# An antibody Fv against a bacterial S4 domain protein

A loop glutamate stood out in the site on the target, a bacterial RNA-binding S4 domain-containing protein. The starting antibody Fv met it with a salt bridge, hydrogen bonds and nonpolar packing. All structures and binding effects described here, however reasonable they seem, were computed and not measured.

Target sequence: MEIKLRDEYIKLGQALKAANLVDSGVMAKLVIQDGMVTVNGEVEYQRGKKLVDGDIVSLEGEIIKIVK

Starting Fv: VH: QVQLVQSGAEVKKPGASVKVSCKASGYPVAVATIHWVRQAPGQGLEWMGRILMKNGDTKYAPRLQDRVTMTRDTSTSTVYMELSSLRSEDTAVYYCARLLQKLGILPIVWGQGTTVTVSS VL: DVVMTQSPLSLPVTLGQPASISCKSSQSIVQLDGVTQLNWFQQRPGQSPRRLIYKISNRDSGVPDRFSGSGSGTDFTLKISRVEAEDVGVYYCMQLLDSRMTFGQGTRLEIK

Structure prediction before any mutation:
Amino acid sequence: MEIKLRDEYIKLGQALKAANLVDSGVMAKLVIQDGMVTVNGEVEYQRGKKLVDGDIVSLEGEIIKIVK
Amino acid sequence: QVQLVQSGAEVKKPGASVKVSCKASGYPVAVATIHWVRQAPGQGLEWMGRILMKNGDTKYAPRLQDRVTMTRDTSTSTVYMELSSLRSEDTAVYYCARLLQKLGILPIVWGQGTTVTVSS
Amino acid sequence: DVVMTQSPLSLPVTLGQPASISCKSSQSIVQLDGVTQLNWFQQRPGQSPRRLIYKISNRDSGVPDRFSGSGSGTDFTLKISRVEAEDVGVYYCMQLLDSRMTFGQGTRLEIK
Repeated sequence: MEIKLRDEYIKLGQALKAANLVDSGVMAKLVIQDGMVTVNGEVEYQRGKKLVDGDIVSLEGEIIKIVK
Repeated sequence: QVQLVQSGAEVKKPGASVKVSCKASGYPVAVATIHWVRQAPGQGLEWMGRILMKNGDTKYAPRLQDRVTMTRDTSTSTVYMELSSLRSEDTAVYYCARLLQKLGILPIVWGQGTTVTVSS
Repeated sequence: DVVMTQSPLSLPVTLGQPASISCKSSQSIVQLDGVTQLNWFQQRPGQSPRRLIYKISNRDSGVPDRFSGSGSGTDFTLKISRVEAEDVGVYYCMQLLDSRMTFGQGTRLEIK
């Protein structure tokens, strides 16, 4: 799945919502803080992590690619 | 903790349909990715497809895509796999499985399996 | 579609001896983030599959250290350093590229 940037970046929590992998910011925060999300293969704990072109996010085997 | 509990065994005639349920529990169920895998007697594991609990998005194995339908009910945290136009070769144990990602690891939790027998 | 090919399909082994199982993918299974989700499962008679190895070489919790995984690219190997009677069963490799599971045909390990 690809998420196209509208701005210079998208925050990790926003990307998960835009990909419809979580239904709320509360759920995004929860899964991120529980270590269930990776960015570029590394566990990410920050809901506000800024994602740019080429960044790869995973949650439970689903992959999101950020594209400009 | 994380559990997948499936519906009971089924006996069907050729041409019928079967619908197997898989109730997911354990936090957080709302983001679960549920896969279906079957195993015919004496055969290997065959992936059938997967469904996302959150939005109901599906991917199906090409061999089965014309006969398989996966749905979910978020209020009961249950997914369903329906296989139509049953044939004797559809006799198998049907498993649901969750890929539970934590700390960059993808542990797999399996349901107990549901035996479906297709015979005339 | 990714095809996973195992060899051998039948593996008779003497107790206490090593065993080795090969798994080859029809194409690269490296994800966009550089991760390779190559798994090994054990299935004992009458039981659900149990994961042994994840991400090529990491043992799952509770898996004895006599099990090891290795490989890269399209070629992967599961090794058992000393086969025990409880190791009887069928072994599968599995990959997860693009949220699709693909299993090898299985390798039946038997004590001879």

HC and LC mark the binder's heavy and light chains, each numbered sequentially. The glutamate was target E60. A script chose the replacements, and each trial was compared with the parent sequence, the best design up to that point.

## Trial 1: HC R98Q and HC L103I

In CDR-H3, HC R98 formed a salt bridge with target E60, and HC L103 made a backbone-to-backbone hydrogen bond with target G35. Once HC R98Q and L103I were introduced, the predicted interaction weakened, and both were discarded.

HC Q98 hydrogen-bonded to E60 but could not balance its charge, while HC I103 lost the backbone bond and lay against target V43. Either loss could have been responsible.

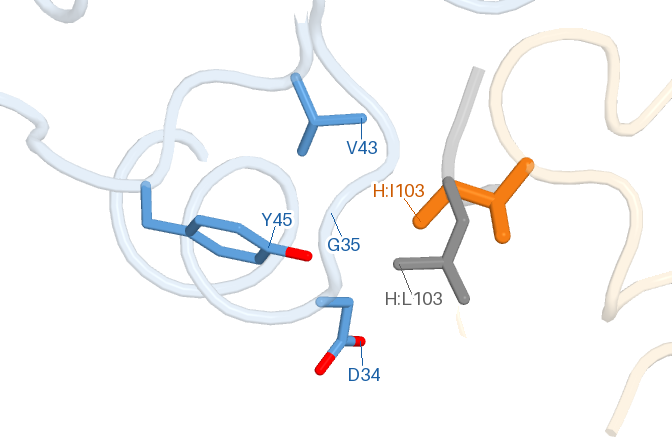
HC L103I, with the old side chain in gray, the new one in orange, and target D34, G35, V43 and Y45 in blue. Here and below, any dashes link polar atoms that lie close in one sampled model; the text follows the consensus of the predictions, so the two can differ.

## Trial 2: HC P28F and HC M53L

HC P28 in CDR-H1 rested on target M36, while HC M53 in CDR-H2 had no lasting contact. The variant was predicted to bind more tightly than the parent sequence, and both replacements were carried forward.

HC F28 spread across target M27, L30, V31, D34 and M36, whereas HC L53 remained unengaged. HC K102 also gained a salt bridge with target D34, and HC Q101 gained hydrogen bonds to the backbone of target E60 and G61. Covering the largely nonpolar helix face with a ring probably helped, although neither replacement was tested alone.

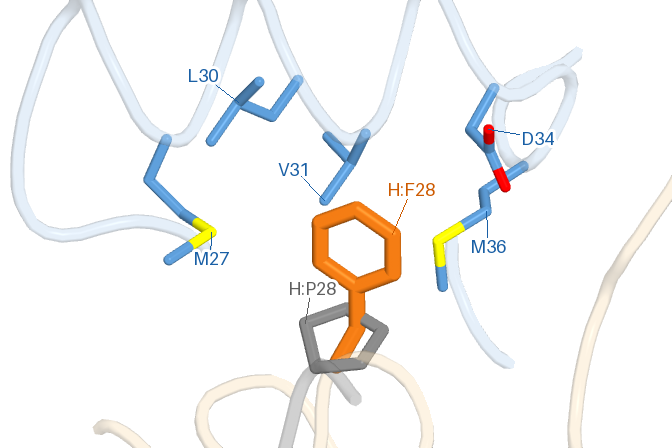
HC P28F with target M27, L30, V31, D34 and M36.

## Trial 3: HC V31Y and LC D33K

HC V31 in CDR-H1 touched target M27 and V31, and LC D33 in CDR-L1 lay against target N40, G41 and I56. In the predictions, the double mutant frankly looked like a large step backward, and it was dropped.

Neither new residue could be placed reliably. Crowding by tyrosine and the reversal of charge on the light chain were both possible causes.

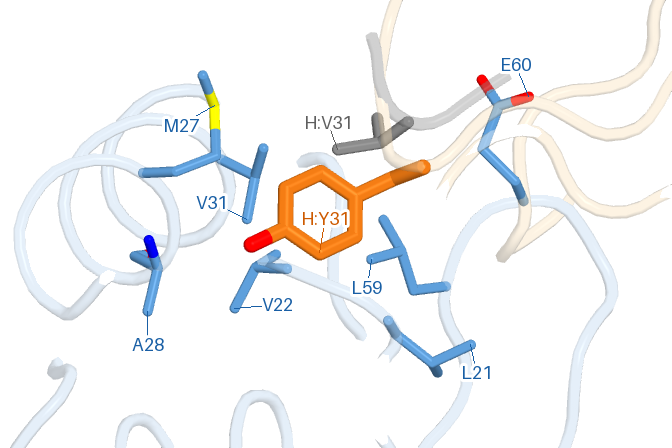
HC V31Y, overlaid on the parent's pose, with target L21, V22, M27, V31 and E60.

## Trial 4: HC A32K

HC A32 in CDR-H1 only grazed target E60. If edited by HC A32K, the binder was expected to bind far less strongly, so alanine stayed.

Despite its complementary charge, lysine hardly engaged E60. HC A30 gained contact with target M27, but HC Y27, F28 and V31 lost their packing on target D34, V31 and M27, respectively. The long side chain probably disturbed the seating of the loop.

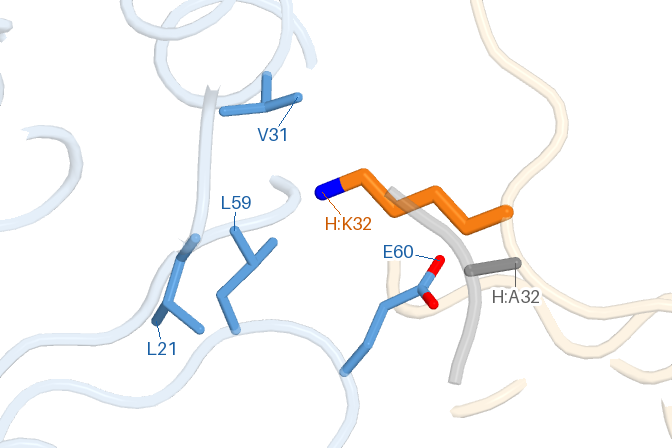
HC A32K with target L21, V31, L59 and E60.

## Trial 5: HC V31F

Phenylalanine replaced HC V31, which sat against target M27 and V31. Bearing this replacement, the binder was predicted to bind less strongly, and valine was retained.

The ring kept those partners and reached target V22, and HC K102 gained a hydrogen bond to the backbone of target D34. However, HC Q101 lost its bonds to the backbone of target E60 and G61. Extra bulk seemed to compromise the neighboring polar fit.

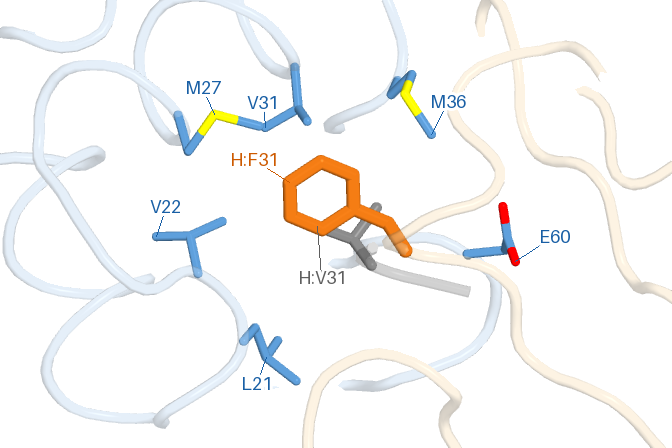
HC V31F with target L21, V22, M27, V31, M36 and E60.

## Trial 6: HC Q101E

HC Q101 in CDR-H3 hydrogen-bonded to the backbone of target M36, S58, E60 and G61 and to the S58 side chain, while lying against L59 and E60. As far as predicted binding went, HC Q101E was severely detrimental, and it was rejected.

The model gave glutamate no dependable placement. Although similar to glutamine in shape, a charged glutamate cannot donate side-chain hydrogen bonds to backbone carbonyls, and it may also have been repelled by target E60.

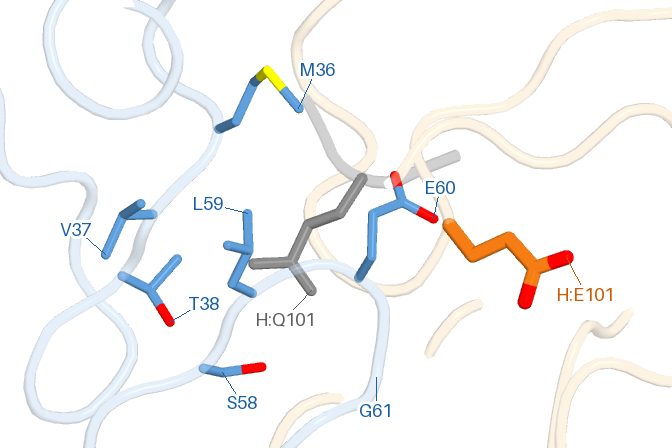
HC Q101E with target M36, S58, L59, E60 and G61.

## Trial 7: HC R50A

HC R50 in CDR-H2 formed a salt bridge with target E62. Once HC R50A was introduced, the computed interaction weakened greatly, and the parent sequence stood.

The variant's bound geometry was uncertain. Alanine has neither the reach nor the charge of arginine, so the result suggested that the pairing with E62 was an anchor.

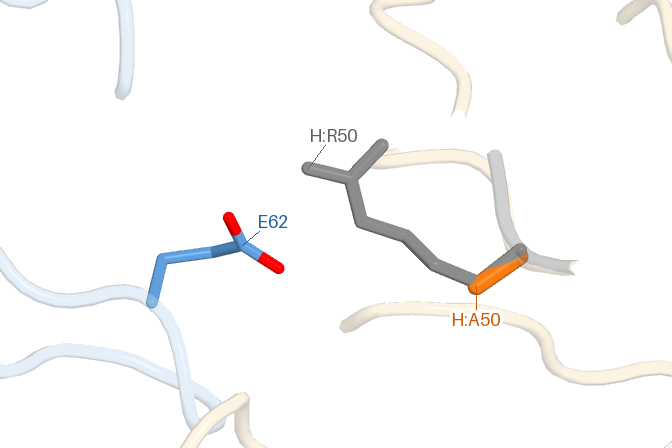
HC R50A, overlaid on the parent's pose, with target E62.

## Trial 8: HC Y27R

In the parent sequence, HC Y27 in CDR-H1 hydrogen-bonded to target D34 and leaned on both D34 and M36. The modelled complex with the HC Y27R variant was less tight, so tyrosine remained.

Arginine made a salt bridge with D34 but gave up the ring's packing, while HC L106 gained contact with target E60. The new ion pair apparently did not repay the loss, perhaps because HC K102 already paired with that aspartate.

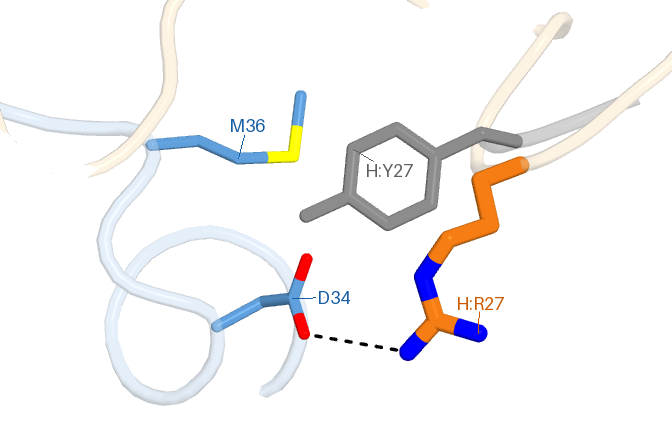
HC Y27R with target D34 and M36.

## Trial 9: HC R98H and LC L32I

HC R98 paired with target E60, and LC L32 in CDR-L1 rested against target I56 and K65. The double mutant looked like a major setback for predicted binding and was set aside.

LC I32 kept the same partners. Histidine, shorter than arginine and usually neutral, offered E60 only a hydrogen bond. HC Y27 also lost target M36, and HC F28 lost target M27 and L30. The missing salt bridge was a likely cause, but the light-chain replacement could not be excluded.

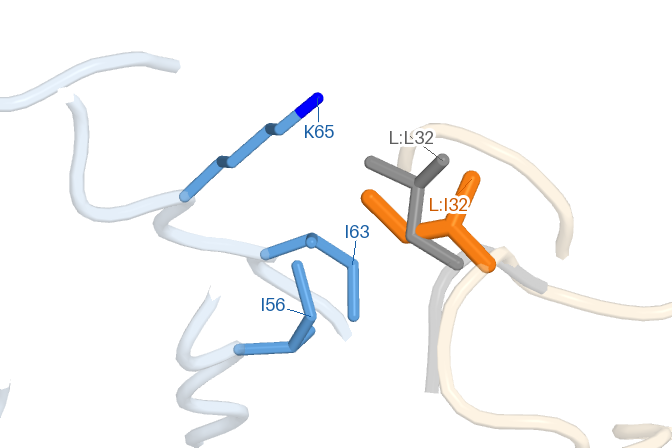
LC L32I with target I56, I63 and K65.

## Trial 10: HC L52H

HC L52 in CDR-H2 lay against target E62. Edited by HC L52H, the binder was expected to bind about as strongly as before, and the parent sequence was kept.

Histidine touched target L21 instead. HC T33 exchanged its hydrogen bond to the backbone of target E60 for one to E62, and HC K54 withdrew from target L21 and V22. Gains and losses appeared to cancel.

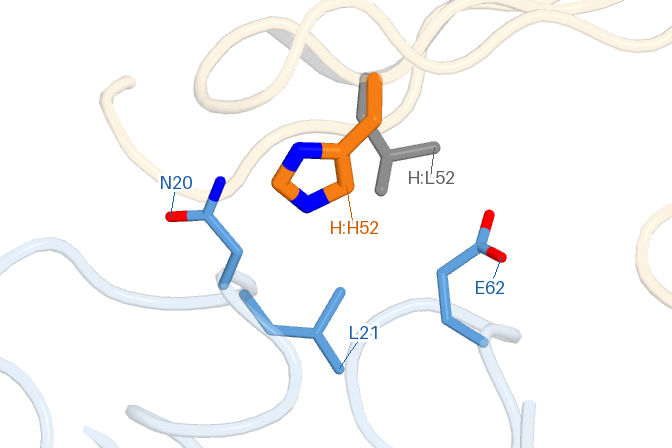
HC L52H with target N20, L21 and E62.

## Trial 11: HC L52F and HC L99A

HC L52 touched target E62, while HC L99 in CDR-H3 merely brushed target E60. Bearing HC L52F and L99A, the binder was predicted to bind less strongly, and neither was adopted.

HC F52 spanned target L21 and E62, and HC A99 remained marginal. HC L106 reached target G61, but HC T33 lost its bond to the E60 backbone, and HC K54 lost target L21 and V22. The ring may have crowded its neighbors, or alanine may have left CDR-H3 less supported.

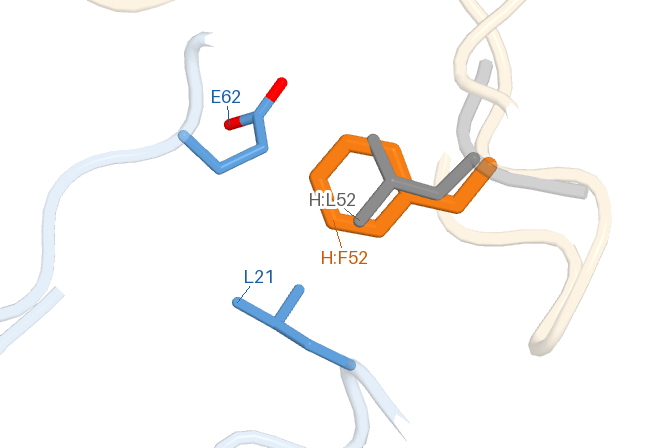
HC L52F with target L21 and E62.

## Trial 12: HC R98I and HC L99H

Both original residues faced target E60, HC R98 through its salt bridge and HC L99 through a glancing contact. For computed binding, this pair of replacements was highly detrimental, and it went no further.

HC I98 made no persistent contact. HC H99, L100 and L106 gathered around E60, with L100 adding a backbone hydrogen bond, while HC Y27, N55 and Q101 lost some of their contacts. The new packing probably could not substitute for a countercharge, though the replacements were not separated.

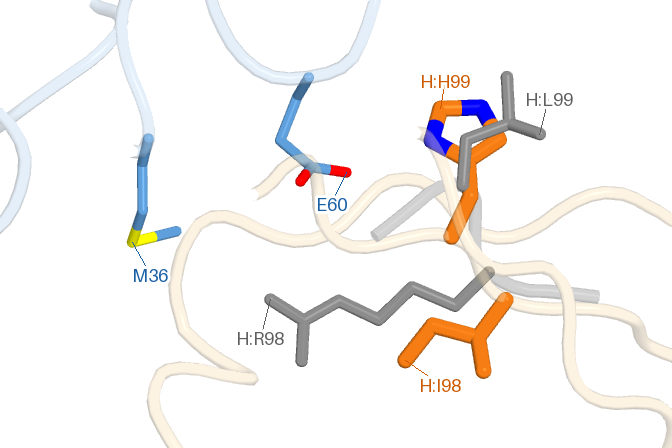
HC R98I and HC L99H with target M36 and E60.

## Trial 13: LC D33S

LC D33 sat against target N40, G41 and I56. Once LC D33S was introduced, the predicted interaction weakened sharply, so aspartate was retained.

No trustworthy arrangement emerged for serine, and the modest original contacts did not explain so large an effect. Aspartate may have helped to shape CDR-L1 or supplied a favorable charge at longer range.

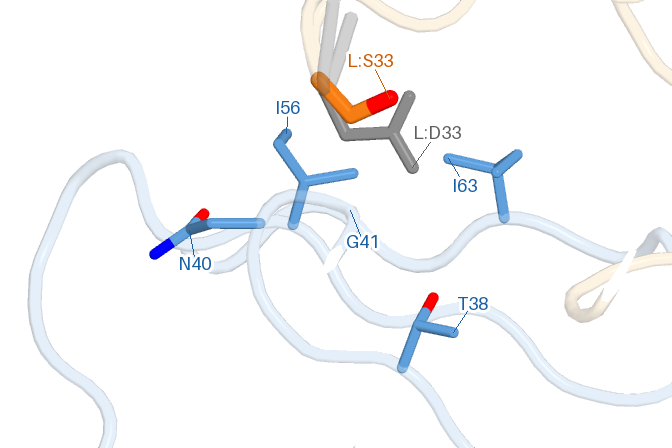
LC D33S, overlaid on the parent's pose, with target T38, N40, G41, I56 and I63.

## Trial 14: HC L52I

HC L52, which rested on target E62, was exchanged for its isomer. The HC L52I variant was predicted to bind more tightly than the parent sequence and took its place.

Isoleucine kept E62 and added target L21, although HC T33 lost its bond to the backbone of target E60. Histidine and phenylalanine had also reached L21, so that contact alone was no explanation. The compact, β-branched side chain may have bridged both partners with less disturbance to its loop.

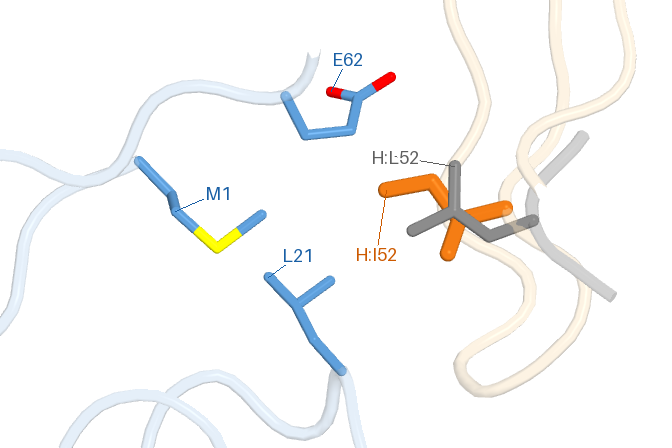
HC L52I with target M1, L21 and E62.

## Trial 15: HC F28T and HC K54A

HC F28 covered target M27, L30, V31, D34 and M36. HC K54 in CDR-H2 hydrogen-bonded to target N20 and lay along L21, V22 and D23. In predicted binding, the double mutant looked like a wash, and it was not carried forward.

HC T28 retained target L30, V31 and M36, and HC A54 retained only L21. HC V31 gained target V22, while HC Y27 lost M36. Either the surrendered contacts mattered little, or one replacement offset the other.

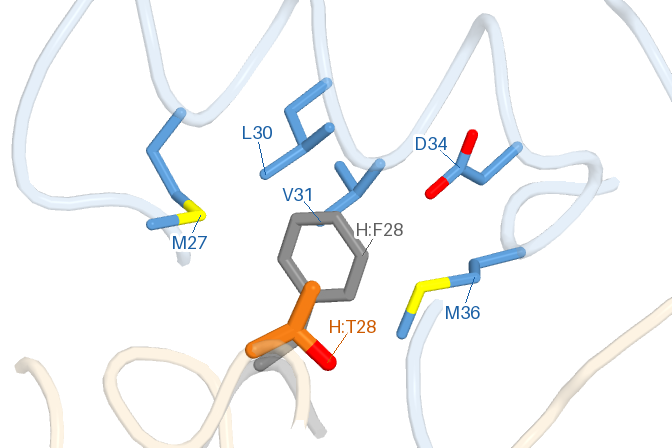
HC F28T with target M27, L30, V31, D34 and M36.

## Trial 16: HC F28L and HC K102Y

HC F28 lay across the target helix and M36, and HC K102 in CDR-H3 formed a salt bridge with target D34. If given both replacements, the binder was expected to bind far less strongly, so the parent sequence stood.

HC L28 kept target M27, V31 and M36, whereas HC Y102 only skimmed target D34 and G35. Because the preceding variant had tolerated losing the ring, the broken salt bridge was the likelier cause, though it was not isolated.

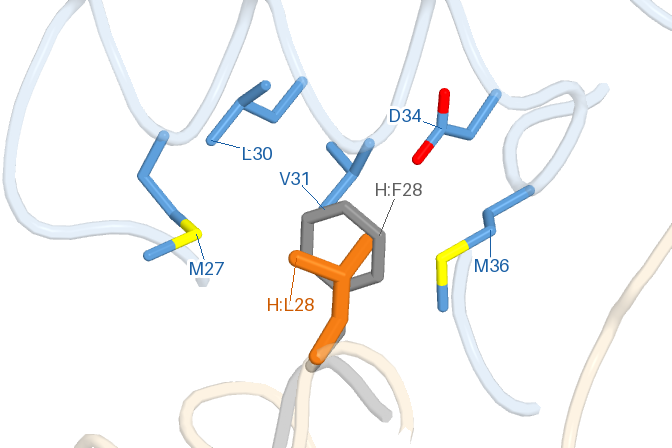
HC F28L with target M27, L30, V31, D34 and M36.

## Trial 17: HC K54A and HC L103G

HC K54 contacted target N20 through D23, and the backbone of HC L103 hydrogen-bonded to that of target G35. Bearing HC K54A and L103G, the binder was predicted to bind more strongly, and both were kept.

HC A54 touched only target L21, and HC G103 preserved the backbone bond, so no added contact explained the gain. Glycine may have eased backbone strain, or alanine may have spared the cost of ordering and desolvating a lysine. Neither was tested alone.

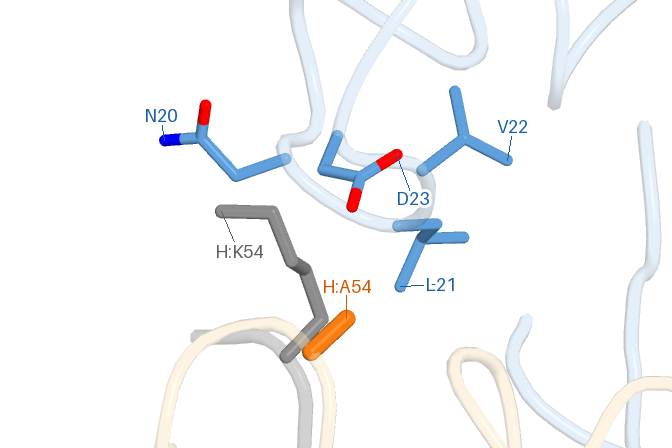
HC K54A with target N20, L21, V22 and D23.

## The final design and what the predictions favored

The best design came from trial 17 and carried HC P28F, L52I, M53L, K54A and L103G, with the light chain unchanged. It was predicted to bind far more strongly than the starting Fv, through a confidently modelled interface.

Final Fv: VH: QVQLVQSGAEVKKPGASVKVSCKASGYFVAVATIHWVRQAPGQGLEWMGRIILANGDTKYAPRLQDRVTMTRDTSTSTVYMELSSLRSEDTAVYYCARLLQKGGILPIVWGQGTTVTVSS VL: DVVMTQSPLSLPVTLGQPASISCKSSQSIVQLDGVTQLNWFQQRPGQSPRRLIYKISNRDSGVPDRFSGSGSGTDFTLKISRVEAEDVGVYYCMQLLDSRMTFGQGTRLEIK

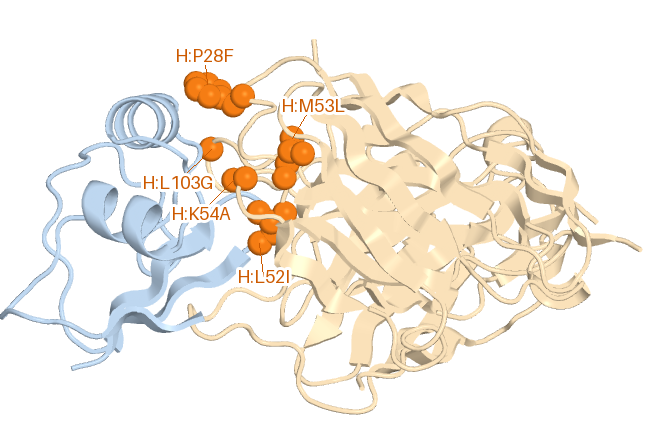
The final complex, with the target in pale blue, the binder in pale orange, and side chains that differ from the start as orange spheres.

The predictions favored positive partners for the target's acidic residues: HC R50 for E62 and, on the evidence of paired replacements, HC R98 for E60 and HC K102 for D34. They also favored a neutral hydrogen-bond donor, HC Q101, against the target backbone, and an aspartate, LC D33, beside target N40, G41 and I56.

Packing was a matter of fit. The best model covered the target helix and M36 with aromatic HC Y27 and F28, although threonine at HC 28 was tolerated in one pairing. Compact side chains suited HC 31, 32 and 52, and alanine at HC 54 was favored together with glycine at HC 103, which kept the backbone bond to target G35.

The predictions argued against removing the existing salt bridges, making HC 101 acidic, replacing LC D33, or adding bulk at HC 31 and 32. Extra positive charge at HC 27 or 32 was also disfavored, apparently because it came at the expense of packing.